Trying side chains on a minibinder for a bacterial transposase

The target was a bacterial transposase, or possibly one domain of it: MARRKFDKQFKNSAVKLILEEGYSVKEVSQELEVHANSLYRWVQEVEEYGESAFPGNGTALADAQHKIKLLEKENRYLQEELELLKKFRVFLKRSK

The starting design was an 84-residue minibinder: SSLLREVFFRLIRLGSPEERIDILYIQDKGIDLFESGKYSEREAAIIALKMLLEHFEEKYGDKPSESYKRVVEEIKKILKELSQ

The predicted pose of the binder on its target:
Amino acid sequence: MARRKFDKQFKNSAVKLILEEGYSVKEVSQELEVHANSLYRWVQEVEEYGESAFPGNGTALADAQHKIKLLEKENRYLQEELELLKKFRVFLKRSK
Amino acid sequence: SSLLREVFFRLIRLGSPEERIDILYIQDKGIDLFESGKYSEREAAIIALKMLLEHFEEKYGDKPSESYKRVVEEIKKILKELSQ
Repeated sequence: MARRKFDKQFKNSAVKLILEEGYSVKEVSQELEVHANSLYRWVQEVEEYGESAFPGNGTALADAQHKIKLLEKENRYLQEELELLKKFRVFLKRSK
Repeated sequence: SSLLREVFFRLIRLGSPEERIDILYIQDKGIDLFESGKYSEREAAIIALKMLLEHFEEKYGDKPSESYKRVVEEIKKILKELSQ
């Protein structure tokens, strides 16, 4: 089963819907049939690298360095997401 | 078109790159609350905004940036609007 591939233009357009047009990640995920996790990752990449986001066809070394930075951010974000989920549960109990 | 989209977009415009990710995540949790059927859209927005405010103070409050201050002030403004 082949994975869906997204080019740079598509990814930039999806990010624009979120950051400039005011659509939620959930709305864009449903409309474009892209997993929310991918959209968060794309937003993070555009925020960090701007026009250099989604290089794709650069040198192998440049792609590797870019990927390492992205994976480090994703790891940090997953840890923060875990903390947010814990906080969310506690907050709901207090708010009822 | 929803209350959650409108009020959170006001915050997205004000946040730093890192802050925007947190705002987007909590917006989606607010949408989950509304879609659960247990909360009105207004209630879900209030809960999400209060959680965001608490999260911002815990994460950014020790070294508050100008974007942090703008976001926090806007959250408080929206919460006041929603209480009426």

All structures and effects on binding were computed with a model, and none were measured.

The first candidate changed the binder's lysine 59 to valine. That lysine, on the third helix, formed a salt bridge with the target's Glu80. Predicted binding was essentially unchanged, and the starting design was kept. Valine lost the bridge and only grazed the target's Lys87, which suggests that this charge pair contributed little.

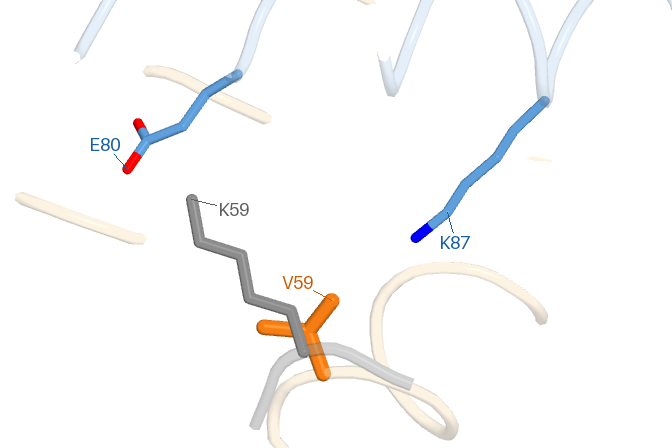
Lysine 59 to valine near the target's Glu80 and Lys87, with the old side chain in gray, the new one in orange and target residues in blue. Dashes in these pictures mark polar contacts in a single prediction; the text goes by what most predictions agree on, which may be fewer bonds.

The next candidate paired phenylalanine 9 to asparagine with lysine 50 to leucine. Phe9, on the binder's first helix, lay against the target's Glu20, Glu21 and Gly22, while Lys50, on the third, rested on the target's Phe91. The result was a poorer predicted binder and was set aside. The model could not place it reliably, so there were no new contacts to inspect. A small polar asparagine may have covered less surface than the ring, though the leucine could also have been responsible.

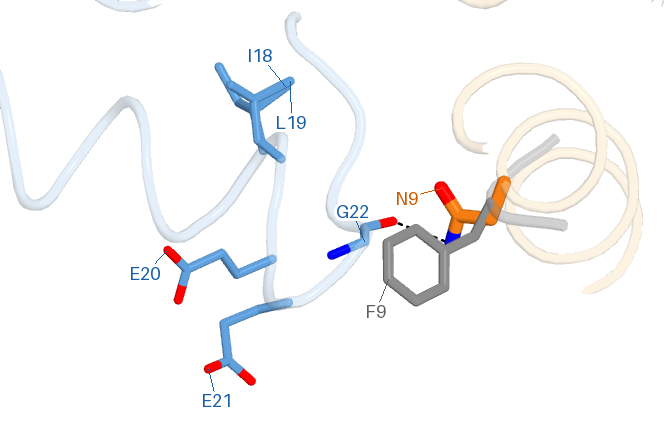
Phenylalanine 9 to asparagine beside the target's Glu20, Glu21 and Gly22.

Glutamate 18 to lysine was then tried with methionine 51 to tyrosine. The binder's Glu18 had no consistent contact with the target, whereas Met51 sat among the target's Leu84, Lys87, Phe88 and Phe91. The model found this candidate about as likely to bind as the starting design, which stayed in place. Lys18 found no steady partner either. Tyr51 kept the methionine's neighbors and added hydrogen bonds to the backbone of Leu84 and Phe88, so the site apparently had room for a ring, but the extra bonds brought no evident gain.

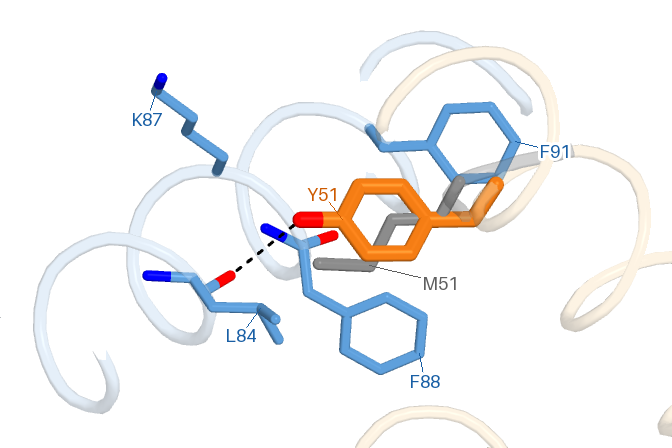
Methionine 51 to tyrosine among the target's Leu84, Lys87, Phe88 and Phe91.

On the binder's second helix, glutamine 27 to serine altered a residue that leaned on Ser24, in a loop of the target. This replacement was expected to hurt and was dropped. No dependable model of the complex emerged. Serine is much shorter than glutamine and probably could not reach the loop.

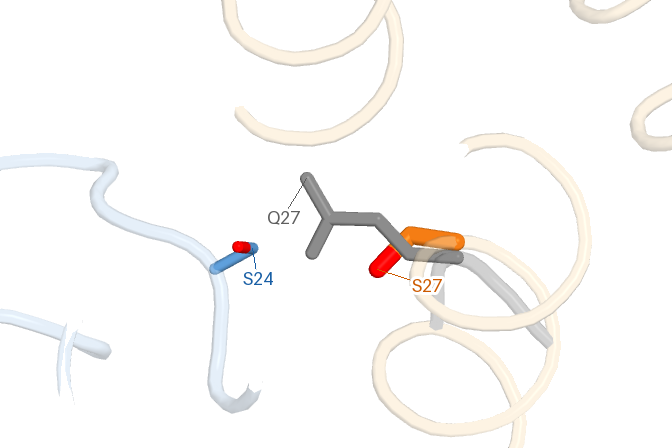
Glutamine 27 to serine next to the target's Ser24.

One turn earlier on that helix came leucine 24 to histidine. The leucine's side chain nestled against the target's Ile18 and Val25, and its backbone made a hydrogen bond with the target's Tyr40. Predicted binding was reduced, so leucine stayed. The candidate's position on the target was uncertain, but a flat, polar ring was plausibly a poor match for those greasy neighbors.

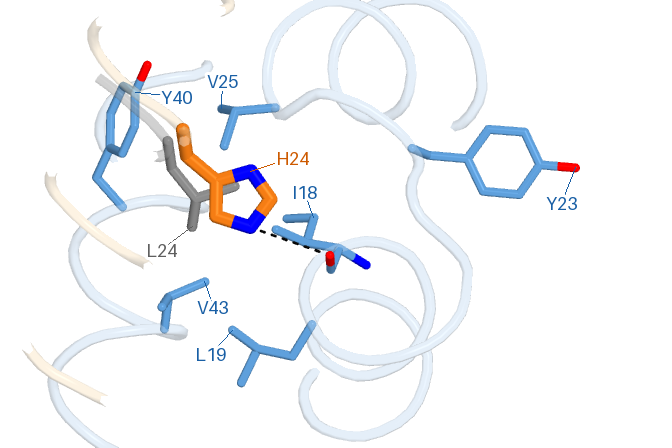
Leucine 24 to histidine near the target's Ile18, Val25 and Tyr40.

Another candidate combined phenylalanine 9 to leucine with glutamate 35 to tryptophan. The binder's Phe9 covered the target's Glu20 to Gly22, and Glu35, on the second helix, formed a salt bridge with the target's Lys26. This candidate was predicted to bind far better and became the best design so far. Leu9 covered the same stretch, while Trp35 lay against the target's Lys26 and Glu27. Long charged side chains have hydrocarbon stems, which may have given the broad ring a useful surface.

Other contacts shifted too. The binder's Ile12 reached the target's Leu19, and its Gln27 and Asp28 gained hydrogen bonds to the target backbone at Gly22 and Val25, respectively, although its Leu24 lost touch with Val25. The binder may have settled more snugly against the loop, but neither replacement could be credited alone.

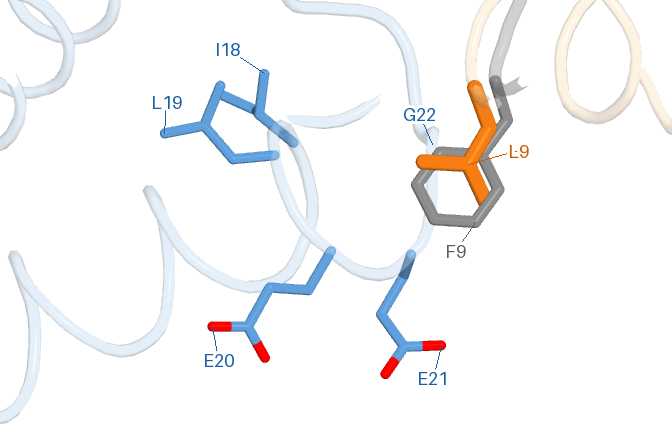
Phenylalanine 9 to leucine beside the target's Glu20, Glu21 and Gly22.

Working from that design, arginine 5 to tyrosine was paired with leucine 9 to methionine. Both sat on the binder's first helix, Arg5 against the target's Gly22 and Tyr23, and Leu9 against Glu20 to Gly22. By the model, the candidate was much less likely to bind, and it was discarded. It had no trustworthy bound arrangement. Tyrosine removed a positive charge near an acidic stretch of the target, and methionine is floppier than leucine, so either could have mattered.

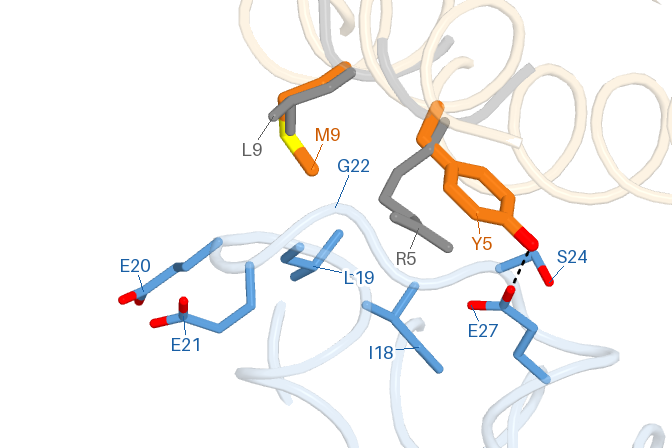
Leucine 9 to methionine and arginine 5 to tyrosine near the target's Glu20, Glu21, Gly22 and Glu27.

Lysine 29 to tryptophan and aspartate 32 to glutamine came next, both on the binder's second helix. Lys29 touched the target's Leu85 and Phe88 and sat near the like-charged Lys26, with which the binder's Asp32 formed a salt bridge. The pair was expected to hurt and was not kept. Trp29 touched only Phe88, and Gln32 remained against Lys26 without the bridge. Those losses may have outweighed both the relief of charge repulsion and new contacts elsewhere, such as a hydrogen bond from the binder's Arg5 to the target's Tyr23.

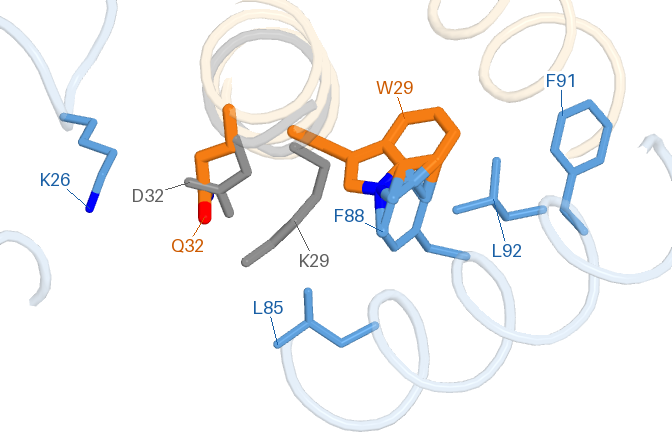
Lysine 29 to tryptophan and aspartate 32 to glutamine near the target's Lys26, Leu85 and Phe88.

Tyrosine 25 to lysine was tried on its own. This tyrosine, also on the binder's second helix, lay against the target's Tyr77, Glu81 and Leu84. Predicted binding improved, making this the best design so far. Lys25 ran alongside the target's Tyr40 and Glu81 and made a hydrogen bond to the backbone of Tyr77. Its stem could still cover surface, and its positive tip probably suited the acidic neighborhood of the target's Glu80 and Glu81.

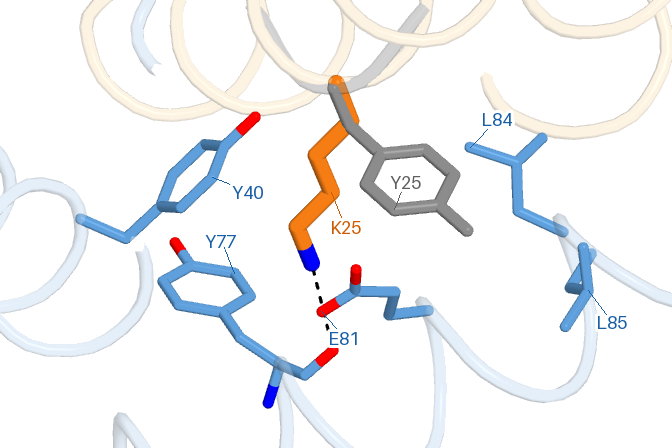
Tyrosine 25 to lysine among the target's Tyr40, Tyr77, Glu81 and Leu84.

The following candidate joined arginine 13 to asparagine with isoleucine 21 to glutamine. Arg13, on the binder's first helix, only brushed the target's Glu20, while Ile21, on the second, fitted against the target's Val43 and Gln44. It was a much poorer predicted binder and went no further. The model gave no clear picture of the complex. Putting a polar amide against valine seemed the likelier cause, though the arginine's lost charge could not be ruled out.

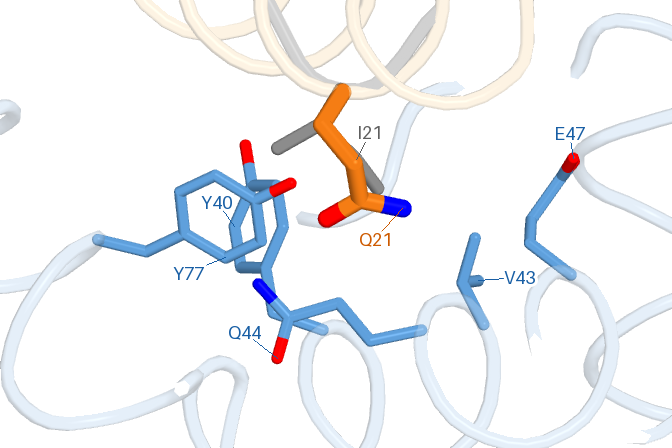
Isoleucine 21 to glutamine, overlaid on the earlier design's pose, near the target's Val43 and Gln44.

Isoleucine 47 to leucine reshaped a side chain on the binder's third helix that touched the target's Phe91. Predicted binding stayed about level, and isoleucine was retained. Leu47 made only glancing contact with the target's Phe91 and Ser95, suggesting that close packing mattered little at this spot.

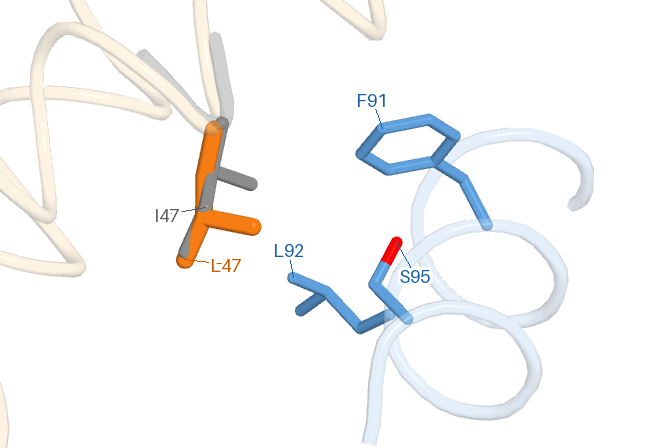
Isoleucine 47 to leucine near the target's Phe91 and Ser95.

Arginine 20 to lysine was then combined with methionine 51 to histidine. Arg20, on the binder's second helix, formed a salt bridge with the target's Glu47, and Met51 sat against the target's Leu84, Phe88 and Phe91. The model judged this candidate more likely to bind, and both replacements entered the best design so far. Lys20 kept the bridge and also lay against Glu47. His51 kept the methionine's partners, while the binder's Ile47 lost contact with Phe91. The closer lysine or the compact ring may have helped, but such similar contacts did not really explain the gain.

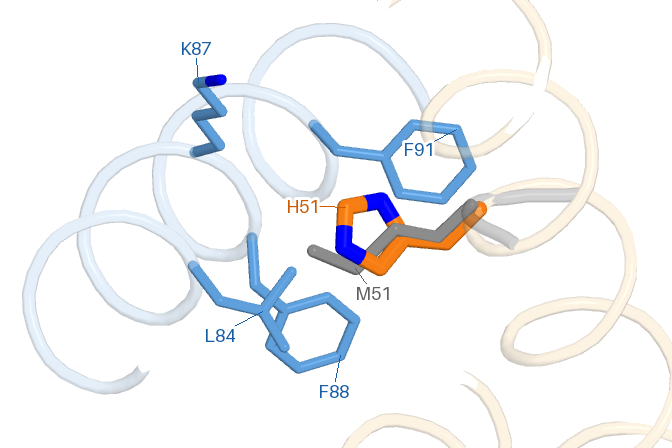
Methionine 51 to histidine among the target's Leu84, Phe88 and Phe91.

Leucine 9 to arginine came with lysine 25 to methionine. The binder's Leu9 still covered the target's Glu20 to Gly22, and Lys25 now touched the target's Tyr40, Tyr77 and Leu84 and formed a salt bridge with Glu80. Predicted binding fell sharply, and the candidate was dropped. Its placement was unreliable. Methionine could not have kept the bridge, and arginine may have fitted the loop badly despite the nearby glutamates, but their effects could not be separated.

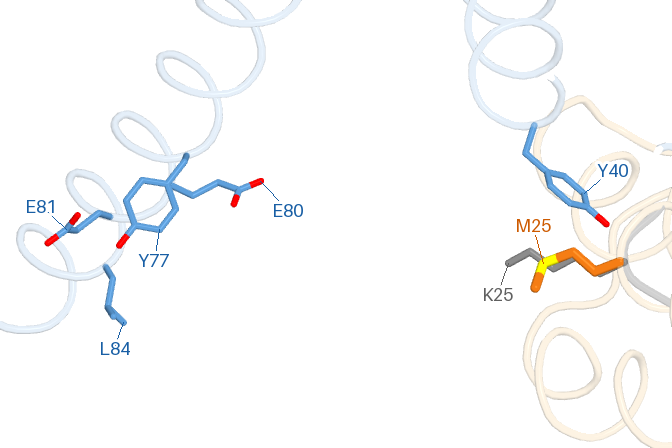
Lysine 25 to methionine near the target's Tyr40, Tyr77, Glu80 and Leu84.

Aspartate 28 to leucine changed the middle of the binder's second helix. Asp28 sat against the target's Val25 and Lys26 and made hydrogen bonds to their backbone and to Tyr40. This replacement was expected to hurt greatly, so aspartate stayed. The model settled on no convincing complex. A leucine side chain cannot accept hydrogen bonds, and it would probably have left those target groups covered but unpaired.

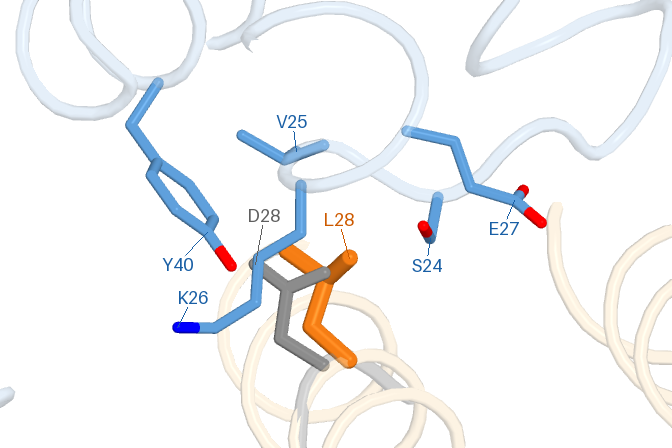
Aspartate 28 to leucine, overlaid on the earlier design's pose, beside the target's Val25, Lys26 and Tyr40.

Leucine 9 to serine was paired with glutamine 27 to phenylalanine. The binder's Leu9 lay over the target's Glu20 to Gly22, while Gln27 touched the target's Ser24 and made a hydrogen bond to the backbone of Gly22. The candidate was predicted to bind far worse and was set aside. No credible pose was found. Serine would have covered less surface and phenylalanine could not have made the hydrogen bond, so both may have loosened the hold on this loop.

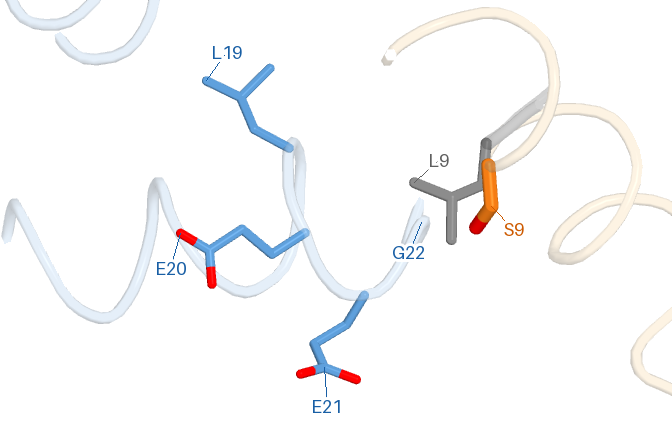
Leucine 9 to serine, overlaid on the earlier design's pose, near the target's Glu20, Glu21 and Gly22.

Another pairing was leucine 24 to isoleucine with aspartate 28 to asparagine. The binder's Leu24 touched the target's Ile18 and bonded to Tyr40 through its backbone, and Asp28 held its hydrogen bonds to the target's Val25, Lys26 and Tyr40. By the model, this candidate was far less likely to bind, and neither replacement was kept. Its bound position was again uncertain. Asparagine lacks the charge and trades an accepting oxygen for a donor group, while isoleucine branches closer to the backbone. Either small change could have upset a close fit.

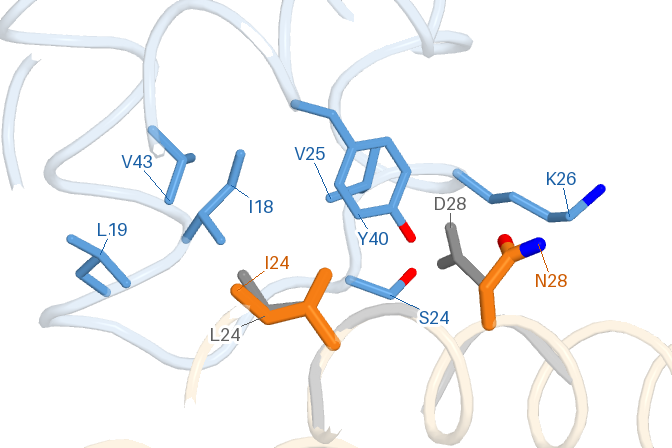
Aspartate 28 to asparagine and leucine 24 to isoleucine, overlaid on the earlier design's pose, near the target's Ile18, Val25, Lys26 and Tyr40.

The best design overall carried phenylalanine 9 to leucine, arginine 20 to lysine, tyrosine 25 to lysine, glutamate 35 to tryptophan and methionine 51 to histidine. It was a far better predicted binder than the starting design, with a confidently modelled interface.

Its sequence was: SSLLREVFLRLIRLGSPEEKIDILKIQDKGIDLFWSGKYSEREAAIIALKHLLEHFEEKYGDKPSESYKRVVEEIKKILKELSQ

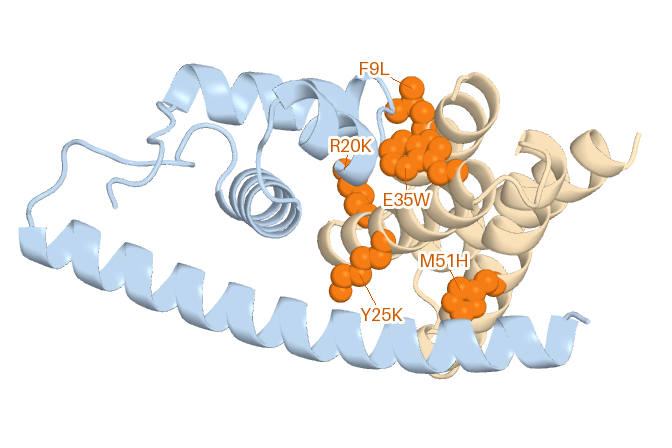
The final complex, with the target in pale blue, the binder in pale orange and side chains that differ from the start as orange spheres.

For this target, the predictions favor a binder anchored by its second helix. The clearest preferences, each from a single replacement, are aspartate at 28 to bond with the target's Val25 and Lys26 backbone and Tyr40, leucine at 24 against the target's Ile18, glutamine at 27 to reach its Gly22 to Ser24 loop, and lysine at 25 near its Glu80 and Glu81.

Less certainly, because the evidence came from pairs, the predictions favor binder leucine at 9 over the target's Glu20 to Gly22, tryptophan at 35 against its Lys26 and Glu27, and isoleucine at 21 against its Val43. They also favor lysine at 20 and aspartate at 32 to pair with the target's Glu47 and Lys26, and histidine at 51 on its Leu84, Phe88 and Phe91 patch. Binder positions 47 and 59 appear more forgiving. The predictions argue against removing the hydrogen-bonding groups at 27 and 28, putting polar side chains at 9, 21 or 24, and assuming that a similar side chain will fit just as well.